# Fitting a minibinder to a glycoside hydrolase family 13 protein

Our target is a protein from a Gammaproteobacteria bacterium that contains a glycoside hydrolase family 13 N-terminal domain. The sequence we use may be just one domain of it.

Target sequence: MNNWESREGSPQPLGVNFIAAEQAWNFALYSKHAASVTLHLFHPDETQRPFYSYHFRPLLNKSGRIWYCRLAGDMVDGARYYAYQIDGPHDLQAGHRFDAQKWLLDPYCRAVYFPFSFSRRASIGPGSNAGKAPLGIIFCSTGSGGKLDASH

The site combines an exposed strand with neighboring loops rich in aromatic side chains. We approach it with a minibinder of 64 residues.

Starting design: QPGEEIELDPLDLFSPKEKETIKKALKTGNYEKAFQVILEVLGSQKIATVIFDMILAREGLIEL

Co-folded model of the target and the binder:
Amino acid sequence: MNNWESREGSPQPLGVNFIAAEQAWNFALYSKHAASVTLHLFHPDETQRPFYSYHFRPLLNKSGRIWYCRLAGDMVDGARYYAYQIDGPHDLQAGHRFDAQKWLLDPYCRAVYFPFSFSRRASIGPGSNAGKAPLGIIFCSTGSGGKLDASH
Amino acid sequence: QPGEEIELDPLDLFSPKEKETIKKALKTGNYEKAFQVILEVLGSQKIATVIFDMILAREGLIEL
Repeated sequence: MNNWESREGSPQPLGVNFIAAEQAWNFALYSKHAASVTLHLFHPDETQRPFYSYHFRPLLNKSGRIWYCRLAGDMVDGARYYAYQIDGPHDLQAGHRFDAQKWLLDPYCRAVYFPFSFSRRASIGPGSNAGKAPLGIIFCSTGSGGKLDASH
Repeated sequence: QPGEEIELDPLDLFSPKEKETIKKALKTGNYEKAFQVILEVLGSQKIATVIFDMILAREGLIEL
């Protein structure tokens, strides 16, 4: 039996979204110049190390500039946070500079976890910011944890 | 202190008028104005910096 559902996904909407009909989560990320993309998933009690990493494959998980994947609910079970690592061209003249050691926040996430060891300096300077970076939060439908949006 | 979770979706944090002000500032290259509006709404430099970077990325003004 092929488990192709975990390899398919949609390039839209961007961000992380639960697809109830498939009992699966869709992750979609826009990057103009990325050559490789890795998604990391984290348990809430271990934010220094991902428990699962999905390595996007351009032939399966890319449409134009959008990288995407669909993970079955049991693959995401227990996951609370996520981040990306991305590599691409190192063209210093054009100011394009990927750092594959960085954990990157999904710009389309709806909620963010700031670890206790959060360090903006680690994100700006060279080298790894693992364990010190803000992480996206994987939500089902309503937020849990802290809220800033009183309108909802 | 343990870490903290904050709902920070830019689409949900700002009024329509605030969103319009931010977008207009970015279109005219006035990034300082856009950041100040975000900071005034959120009240935290740490959070405002993250939201500002998210908005820039969503608008295609920086590369992820």

Let's walk along the interface. The binder's first strand and adjoining loop pair with the target's backbone at Arg110, Val112 and Phe114. Its third helix lies across the target's Phe114, Arg120, Leu105 and Pro107. Its tail reaches the target's His33 and Phe98, ending among Leu29, Ile86 and Leu104.

Every structure and outcome here comes from a predictive model, not a measurement, and real binding may differ. Each trial makes replacements in the binder and is compared with the running best.

## Trial 1: A57S+E63S

We begin with A57S+E63S, which is predicted to be strongly deleterious. In the starting design, the binder's Ala57, in the third helix, rests on the target's Pro107. Glu63, in the tail, lies against the target's Lys32, His33 and Phe98 and hydrogen-bonds to the His33 backbone.

The variant cannot be placed with confidence, so we have no new contacts to read. Serine may be too polar beside the proline, or too short in the tail.

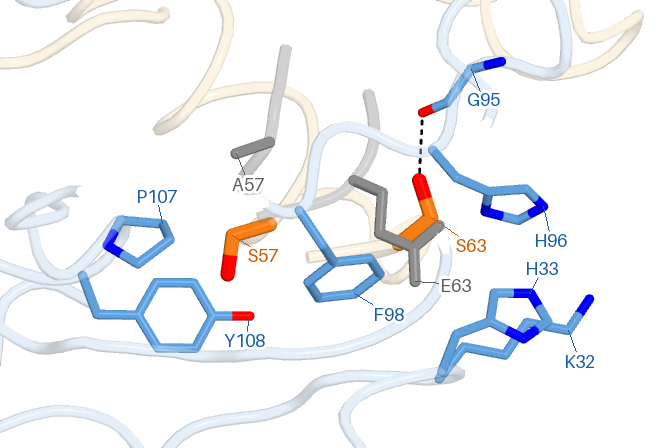
A57S+E63S near the target's Lys32, His33, Phe98 and Pro107, with old side chains in gray, new ones in orange and target residues in blue. In every panel, a dashed line is a polar contact in that particular model; only those that persist from model to model count as bonds in the text.

## Trial 2: D9W

D9W ranks lower than the starting design. The binder's Asp9, in the loop after the first strand, touches the target's Arg110 and shares a backbone hydrogen bond with it. Tryptophan keeps the touch but loses the bond. Perhaps the bulky ring shifts the backbone, and it also removes a negative charge beside an arginine.

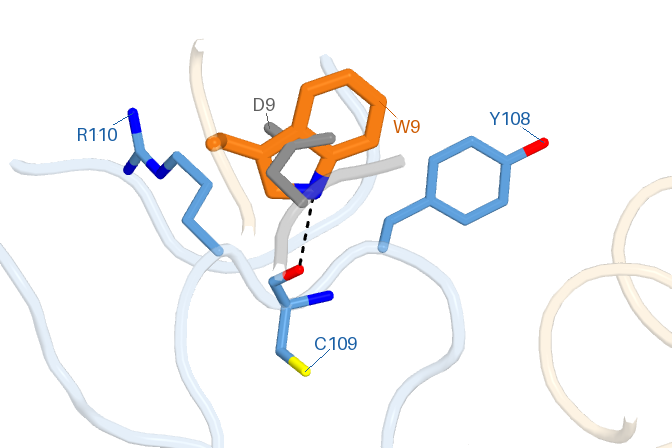
D9W beside the target's Tyr108, Cys109 and Arg110.

## Trial 3: K46E+E63Q

With K46E+E63Q, predicted binding is greatly reduced, and no reliable pose emerges. The binder's Lys46, early in the third helix, lies against the target's Phe114 and Phe118. Lysine's long hydrocarbon stem and positive tip suit aromatic rings better than glutamate generally does. Meanwhile, glutamine removes the charge that Glu63 carries near the target's Lys32. Either change could be responsible.

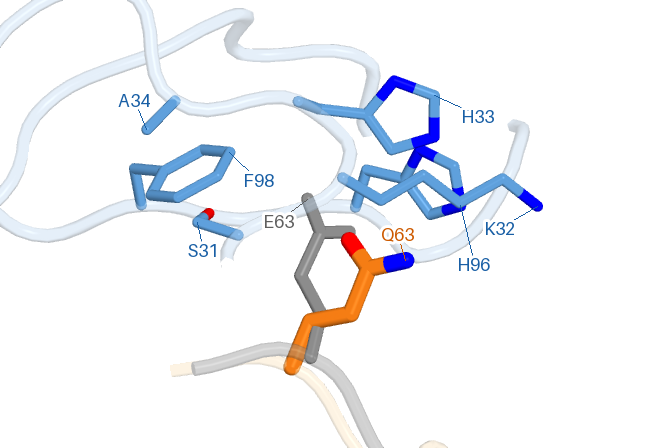
E63Q, with the variant laid onto the earlier pose, near the target's Lys32, His33 and Phe98.

## Trial 4: E7D+I47G

The pair E7D+I47G is far inferior by the score. The binder's Glu7, in the first strand, only grazes the target around Arg110 and Ala111, whereas Ile47, in the third helix, sits against the target's Phe114.

The variant has no dependable pose. Glycine removes a hydrophobic side chain and tends to loosen helices, making it a natural suspect, but aspartate is also a poor strand former.

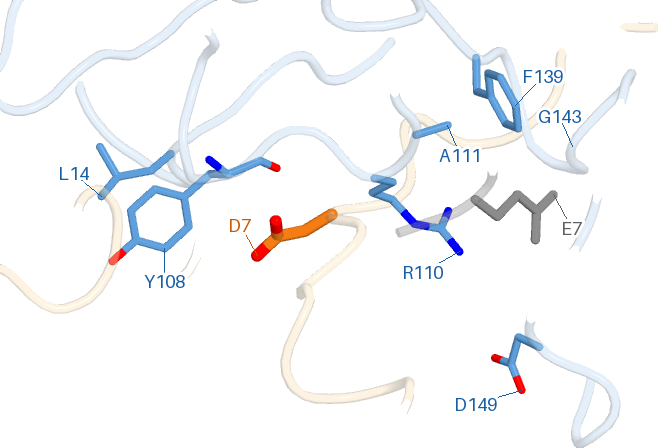
E7D, superimposed on the earlier pose, near the target's Arg110, Ala111 and Phe139.

## Trial 5: E5R

On its own, E5R is computed to be highly unfavorable. Look at what the binder's Glu5 does from the first strand: it forms a salt bridge with the target's Arg80, hydrogen-bonds to Tyr81, and nestles against Tyr113 and Ile137. With arginine, the model loses confidence in the pose. We can infer that this spot suits an acid, since arginine would bring like charges together.

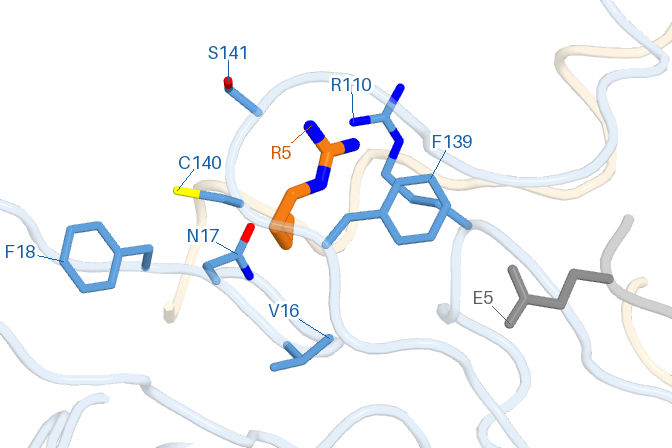
E5R, laid onto the earlier pose, with target residues including Phe18, Arg110 and Phe139.

## Trial 6: T49S+M54N

T49S+M54N ranks far lower, with no convincing placement. Both positions belong to the binder's third helix. Thr49 touches the target's Arg120, and Met54 covers the target's Leu105 and Pro107. Serine trims away a methyl group, while asparagine offers a short, polar side chain to a nonpolar patch. This trial alone cannot separate their effects.

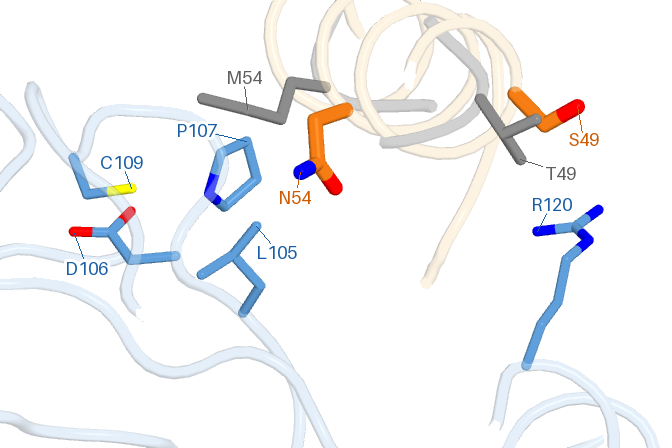
T49S+M54N, overlaid on the earlier pose, near the target's Leu105, Pro107 and Arg120.

## Trial 7: T49S

Taken alone, T49S is predicted to be beneficial and gives us a new running best. The binder's Ser49 touches the target's Arg120 just as threonine did, so that contact does not explain the gain. The smaller side chain may leave the arginine more room. This result also points to M54N as the likely problem in the previous trial.

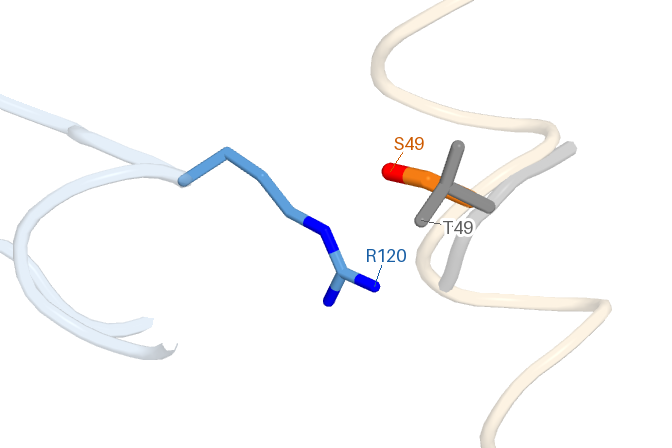
T49S next to the target's Arg120.

## Trial 8: E7F+L64E

Against the running best, now carrying Ser49, E7F+L64E sharply reduces predicted binding. The binder's Glu7 is peripheral, but its last residue, Leu64, settles among the target's Leu29, Ile86, Leu104 and Pro107. No trustworthy pose remains. Burying a charge in that hydrophobic pocket would probably be costly, although the phenylalanine on the strand may contribute too.

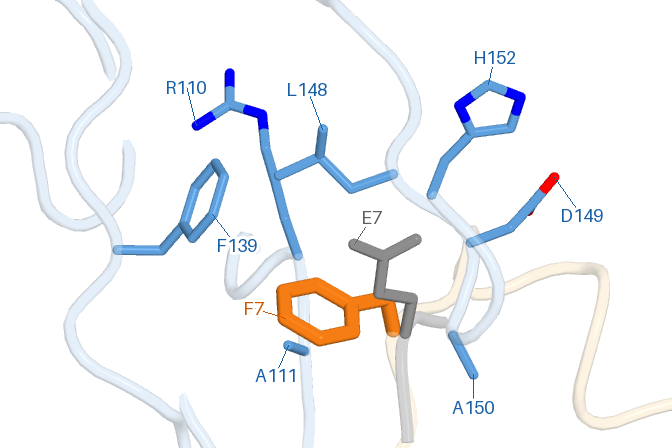
E7F near the target's Arg110, Ala111, Phe139 and Leu148.

## Trial 9: M54E+R58H

For M54E+R58H, the computed effect is very unfavorable, and the binder's placement becomes uncertain. Alongside Met54 in the third helix, the binder's Arg58 hydrogen-bonds to the backbone of the target's Pro107 and leans on Pro107 and Tyr108. Histidine may lack the reach for that bond. Glutamate at 54, like asparagine earlier, would bring a polar group to a nonpolar surface.

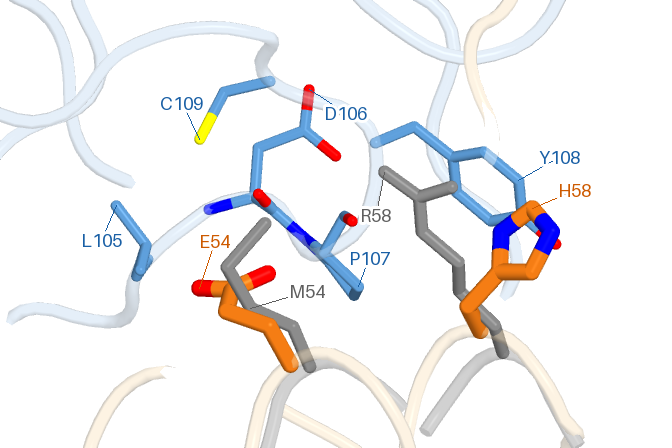
M54E+R58H, placed on the earlier pose, near the target's Leu105, Pro107 and Tyr108.

## Trial 10: D53N+E63K

Next is D53N+E63K, which is markedly inferior by the score. In the running best, the binder's Asp53 forms a salt bridge from the third helix to the target's Arg120. Glu63 hydrogen-bonds to the target's Ser31 and His33 and to the backbone of Lys32 and His33.

The variant yields no credible pose. Asparagine cannot form the salt bridge, and lysine would put a positive charge near the target's Lys32, so both are plausible causes.

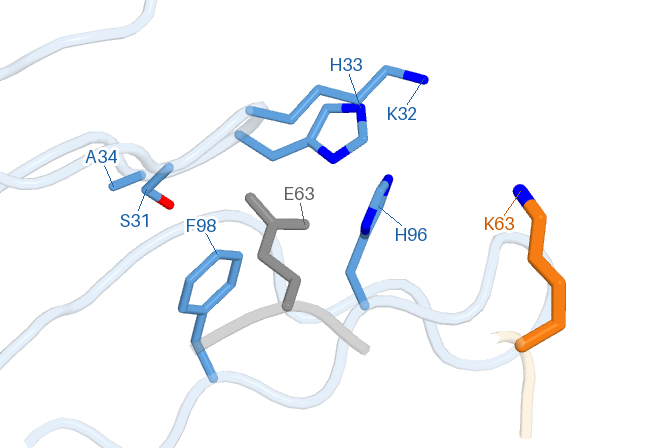
E63K, laid onto the earlier pose, near the target's Ser31, Lys32 and His33.

## Trial 11: E5G+S44R

E5G+S44R is predicted to be severely deleterious, leaving the pose unresolved. The binder's Ser44 sits in a loop with no lasting target contact. Glycine at 5 removes the side chain that engages the target's Arg80 and Tyr81, and makes the strand more flexible. That fits the need for an acid suggested by E5R, though we cannot rule out an effect of S44R.

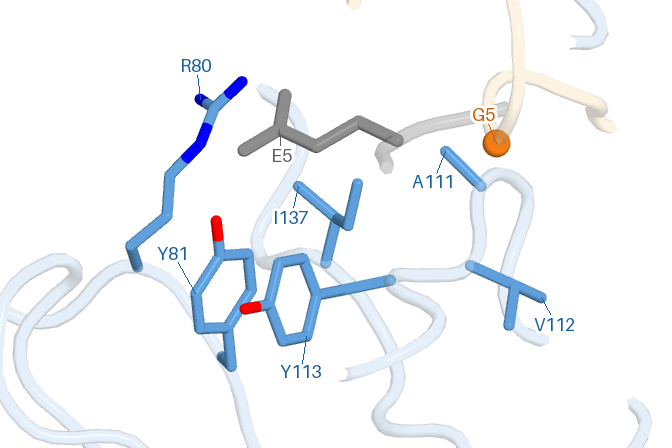
E5G, superimposed on the earlier pose, near the target's Arg80, Tyr81, Tyr113 and Ile137.

## Trial 12: E4V

The single replacement E4V ranks much lower. At this strand position, valine keeps the backbone hydrogen bond that glutamate makes with the target's Phe114. Elsewhere, the binder's Lys46 loses touch with Phe114, while its Ser49 gains a hydrogen bond to Arg120, Val50 reaches Pro134 and Met54 reaches Val112.

These shifts do not readily explain so large a drop. Notice that gaining contacts need not make a better design.

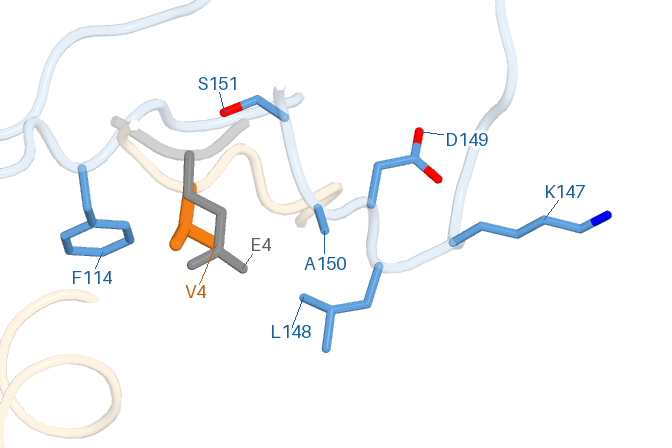
E4V near the target's Phe114, Lys147 and Leu148.

## Trial 13: S49Y+M54L

Predicted binding falls steeply with S49Y+M54L. Both new side chains in the third helix keep their partners: the binder's Tyr49 touches the target's Arg120, and Leu54 covers Leu105 and Pro107. What disappears is the salt bridge between the binder's Asp53 and Arg120. Tyrosine may crowd the arginine, which would fit the preference for serine over threonine, but leucine's branched shape could also matter.

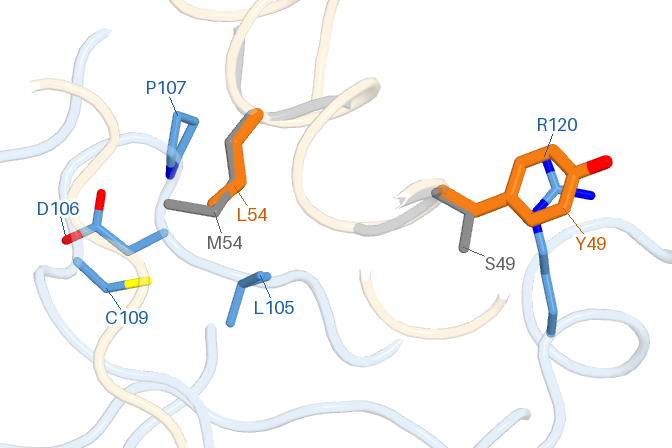
S49Y+M54L near the target's Leu105, Pro107 and Arg120.

## Trial 14: K24E

K24E is predicted to be neutral, and we do not carry it forward. This position in the binder's first helix makes no persistent target contact as either lysine or glutamate, which probably explains why a charge reversal matters so little.

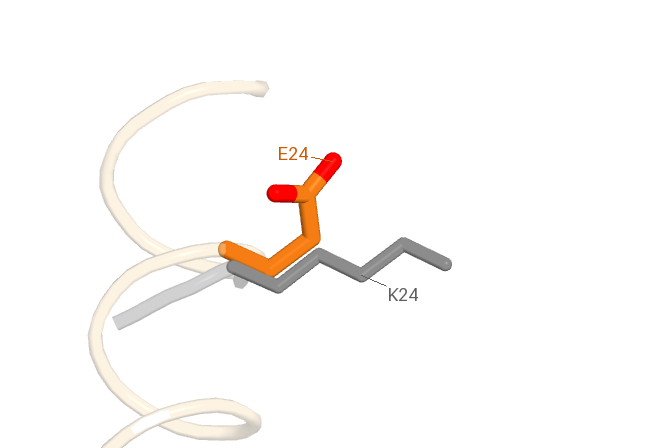
K24E, with no target residue close enough to be drawn.

## Trial 15: G3M

The model finds G3M strongly unfavorable and offers no secure pose. The binder's Gly3, in the loop before the first strand, only brushes the target from Tyr113 to Phe116. Such light contact does not explain the result. Methionine may not fit here, or the chain may need a backbone shape that glycine adopts more easily.

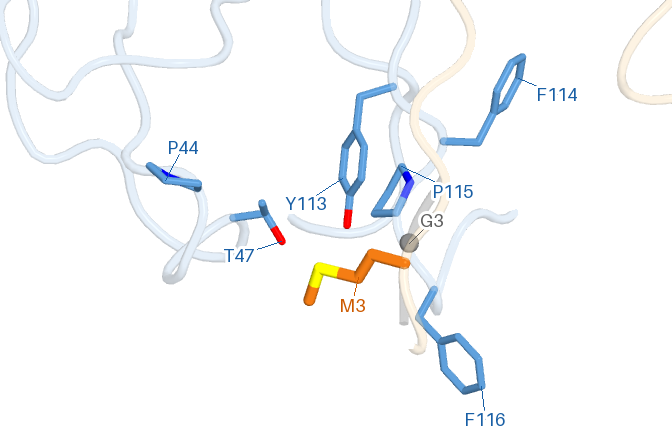
G3M near the target's Tyr113, Phe114, Pro115 and Phe116.

## Trial 16: E7I+R58Q

By the score, E7I+R58Q is far inferior, and its pose is unreliable. Isoleucine generally suits a strand, and the binder's Glu7 has little target contact to lose. Glutamine is shorter than Arg58 and uncharged, so it may fail to hold the target's Pro107 and Tyr108. That agrees with trial 9, but neither position has been changed alone.

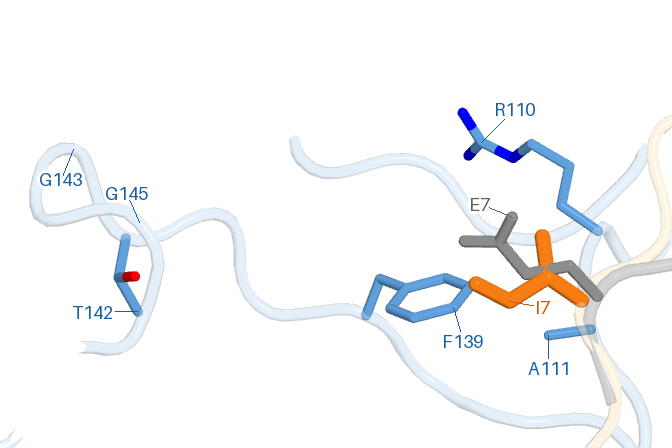
E7I near the target's Arg110, Ala111, Phe139 and Thr142.

## Trial 17: I6V+L8V

I6V+L8V ranks higher, and both replacements join Ser49 in the running best. Like isoleucine, the binder's Val6 bonds to the backbone of the target's Val112 and rests on Phe114. Just past the strand, Val8 keeps the backbone bond to the target's Arg110 and the contact with Val112, but trades Phe114 for Ala111.

Valine is compact and favors an extended backbone, so the paired strands may fit more comfortably. The credit belongs to the pair.

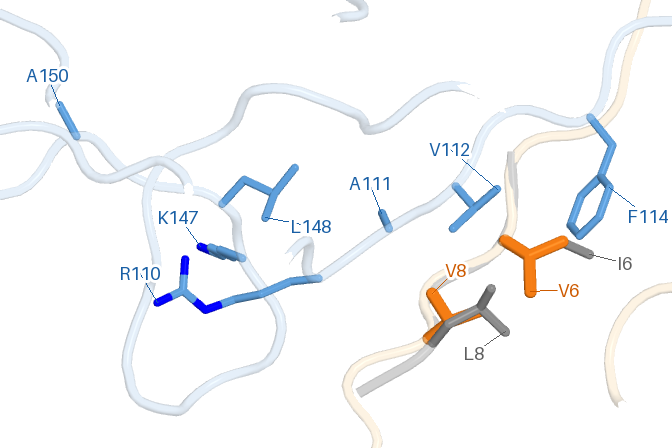
I6V+L8V beside the target's Arg110, Ala111, Val112 and Phe114.

## Trial 18: L13Y+L64M

With L13Y+L64M, predicted binding is improved, and we keep both replacements. The binder's loop position 13 has no steady target contact before or after. Met64 occupies the same pocket as leucine and adds a backbone hydrogen bond to the target's Ser31.

Elsewhere, the binder's Val50 gains contact with Pro134, and its Glu63 reaches Arg97 while losing the bond to the Lys32 backbone. The binder's Asp9 lets go of Arg110, so that bond is evidently dispensable here. Flexible methionine may seat the tail better, but tyrosine could be acting indirectly.

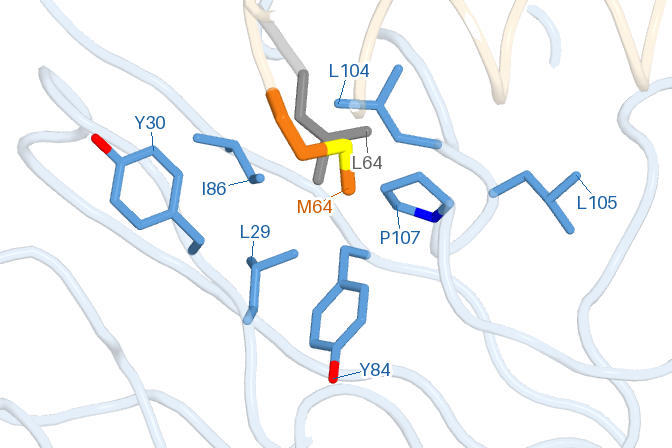
L64M among the target's Leu29, Ile86, Leu104 and Pro107.

## What this target wants

The best design overall carries I6V+L8V+L13Y+T49S+L64M. It ranks far higher than the start, and its interface is predicted with confidence.

Final design: QPGEEVEVDPLDYFSPKEKETIKKALKTGNYEKAFQVILEVLGSQKIASVIFDMILAREGLIEM

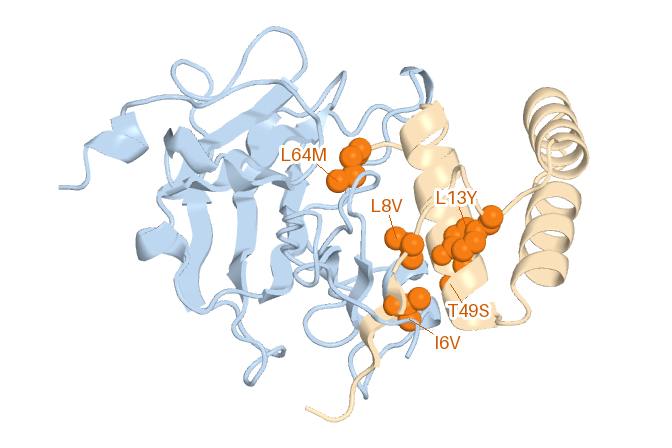
The whole final complex, with the target in pale blue, the binder in pale orange and side chains that differ from the start as orange spheres.

So what do the predictions favor? First, a strand paired with the target's backbone through binder positions 4, 6 and 8, with compact valines at 6 and 8. They favor an acid at 5, facing the target's Arg80 and Tyr81, and retaining Gly3 and Glu4.

Along the third helix, the favored design surrounds the target's Phe114 with Lys46, Ile47 and Val50. It meets the target's Arg120 with a small serine at 49 and an aspartate at 53, and covers the Pro107 patch with Met54, Ala57 and Arg58. In the tail, Glu63 ends up against the target's His96, Arg97 and Phe98, while hydrophobic Met64 fills the pocket. Most of these preferences rest on paired replacements, so hold them more loosely.

The predictions argue against a positive charge at 5 and bulky side chains at 3 or 9. More tentatively, they discourage bulk at 49, polar groups at 54, a charge at 64, and giving up Arg58 or Glu63. The changes they reward at this interface are modest adjustments of size and shape that preserve each position's chemistry.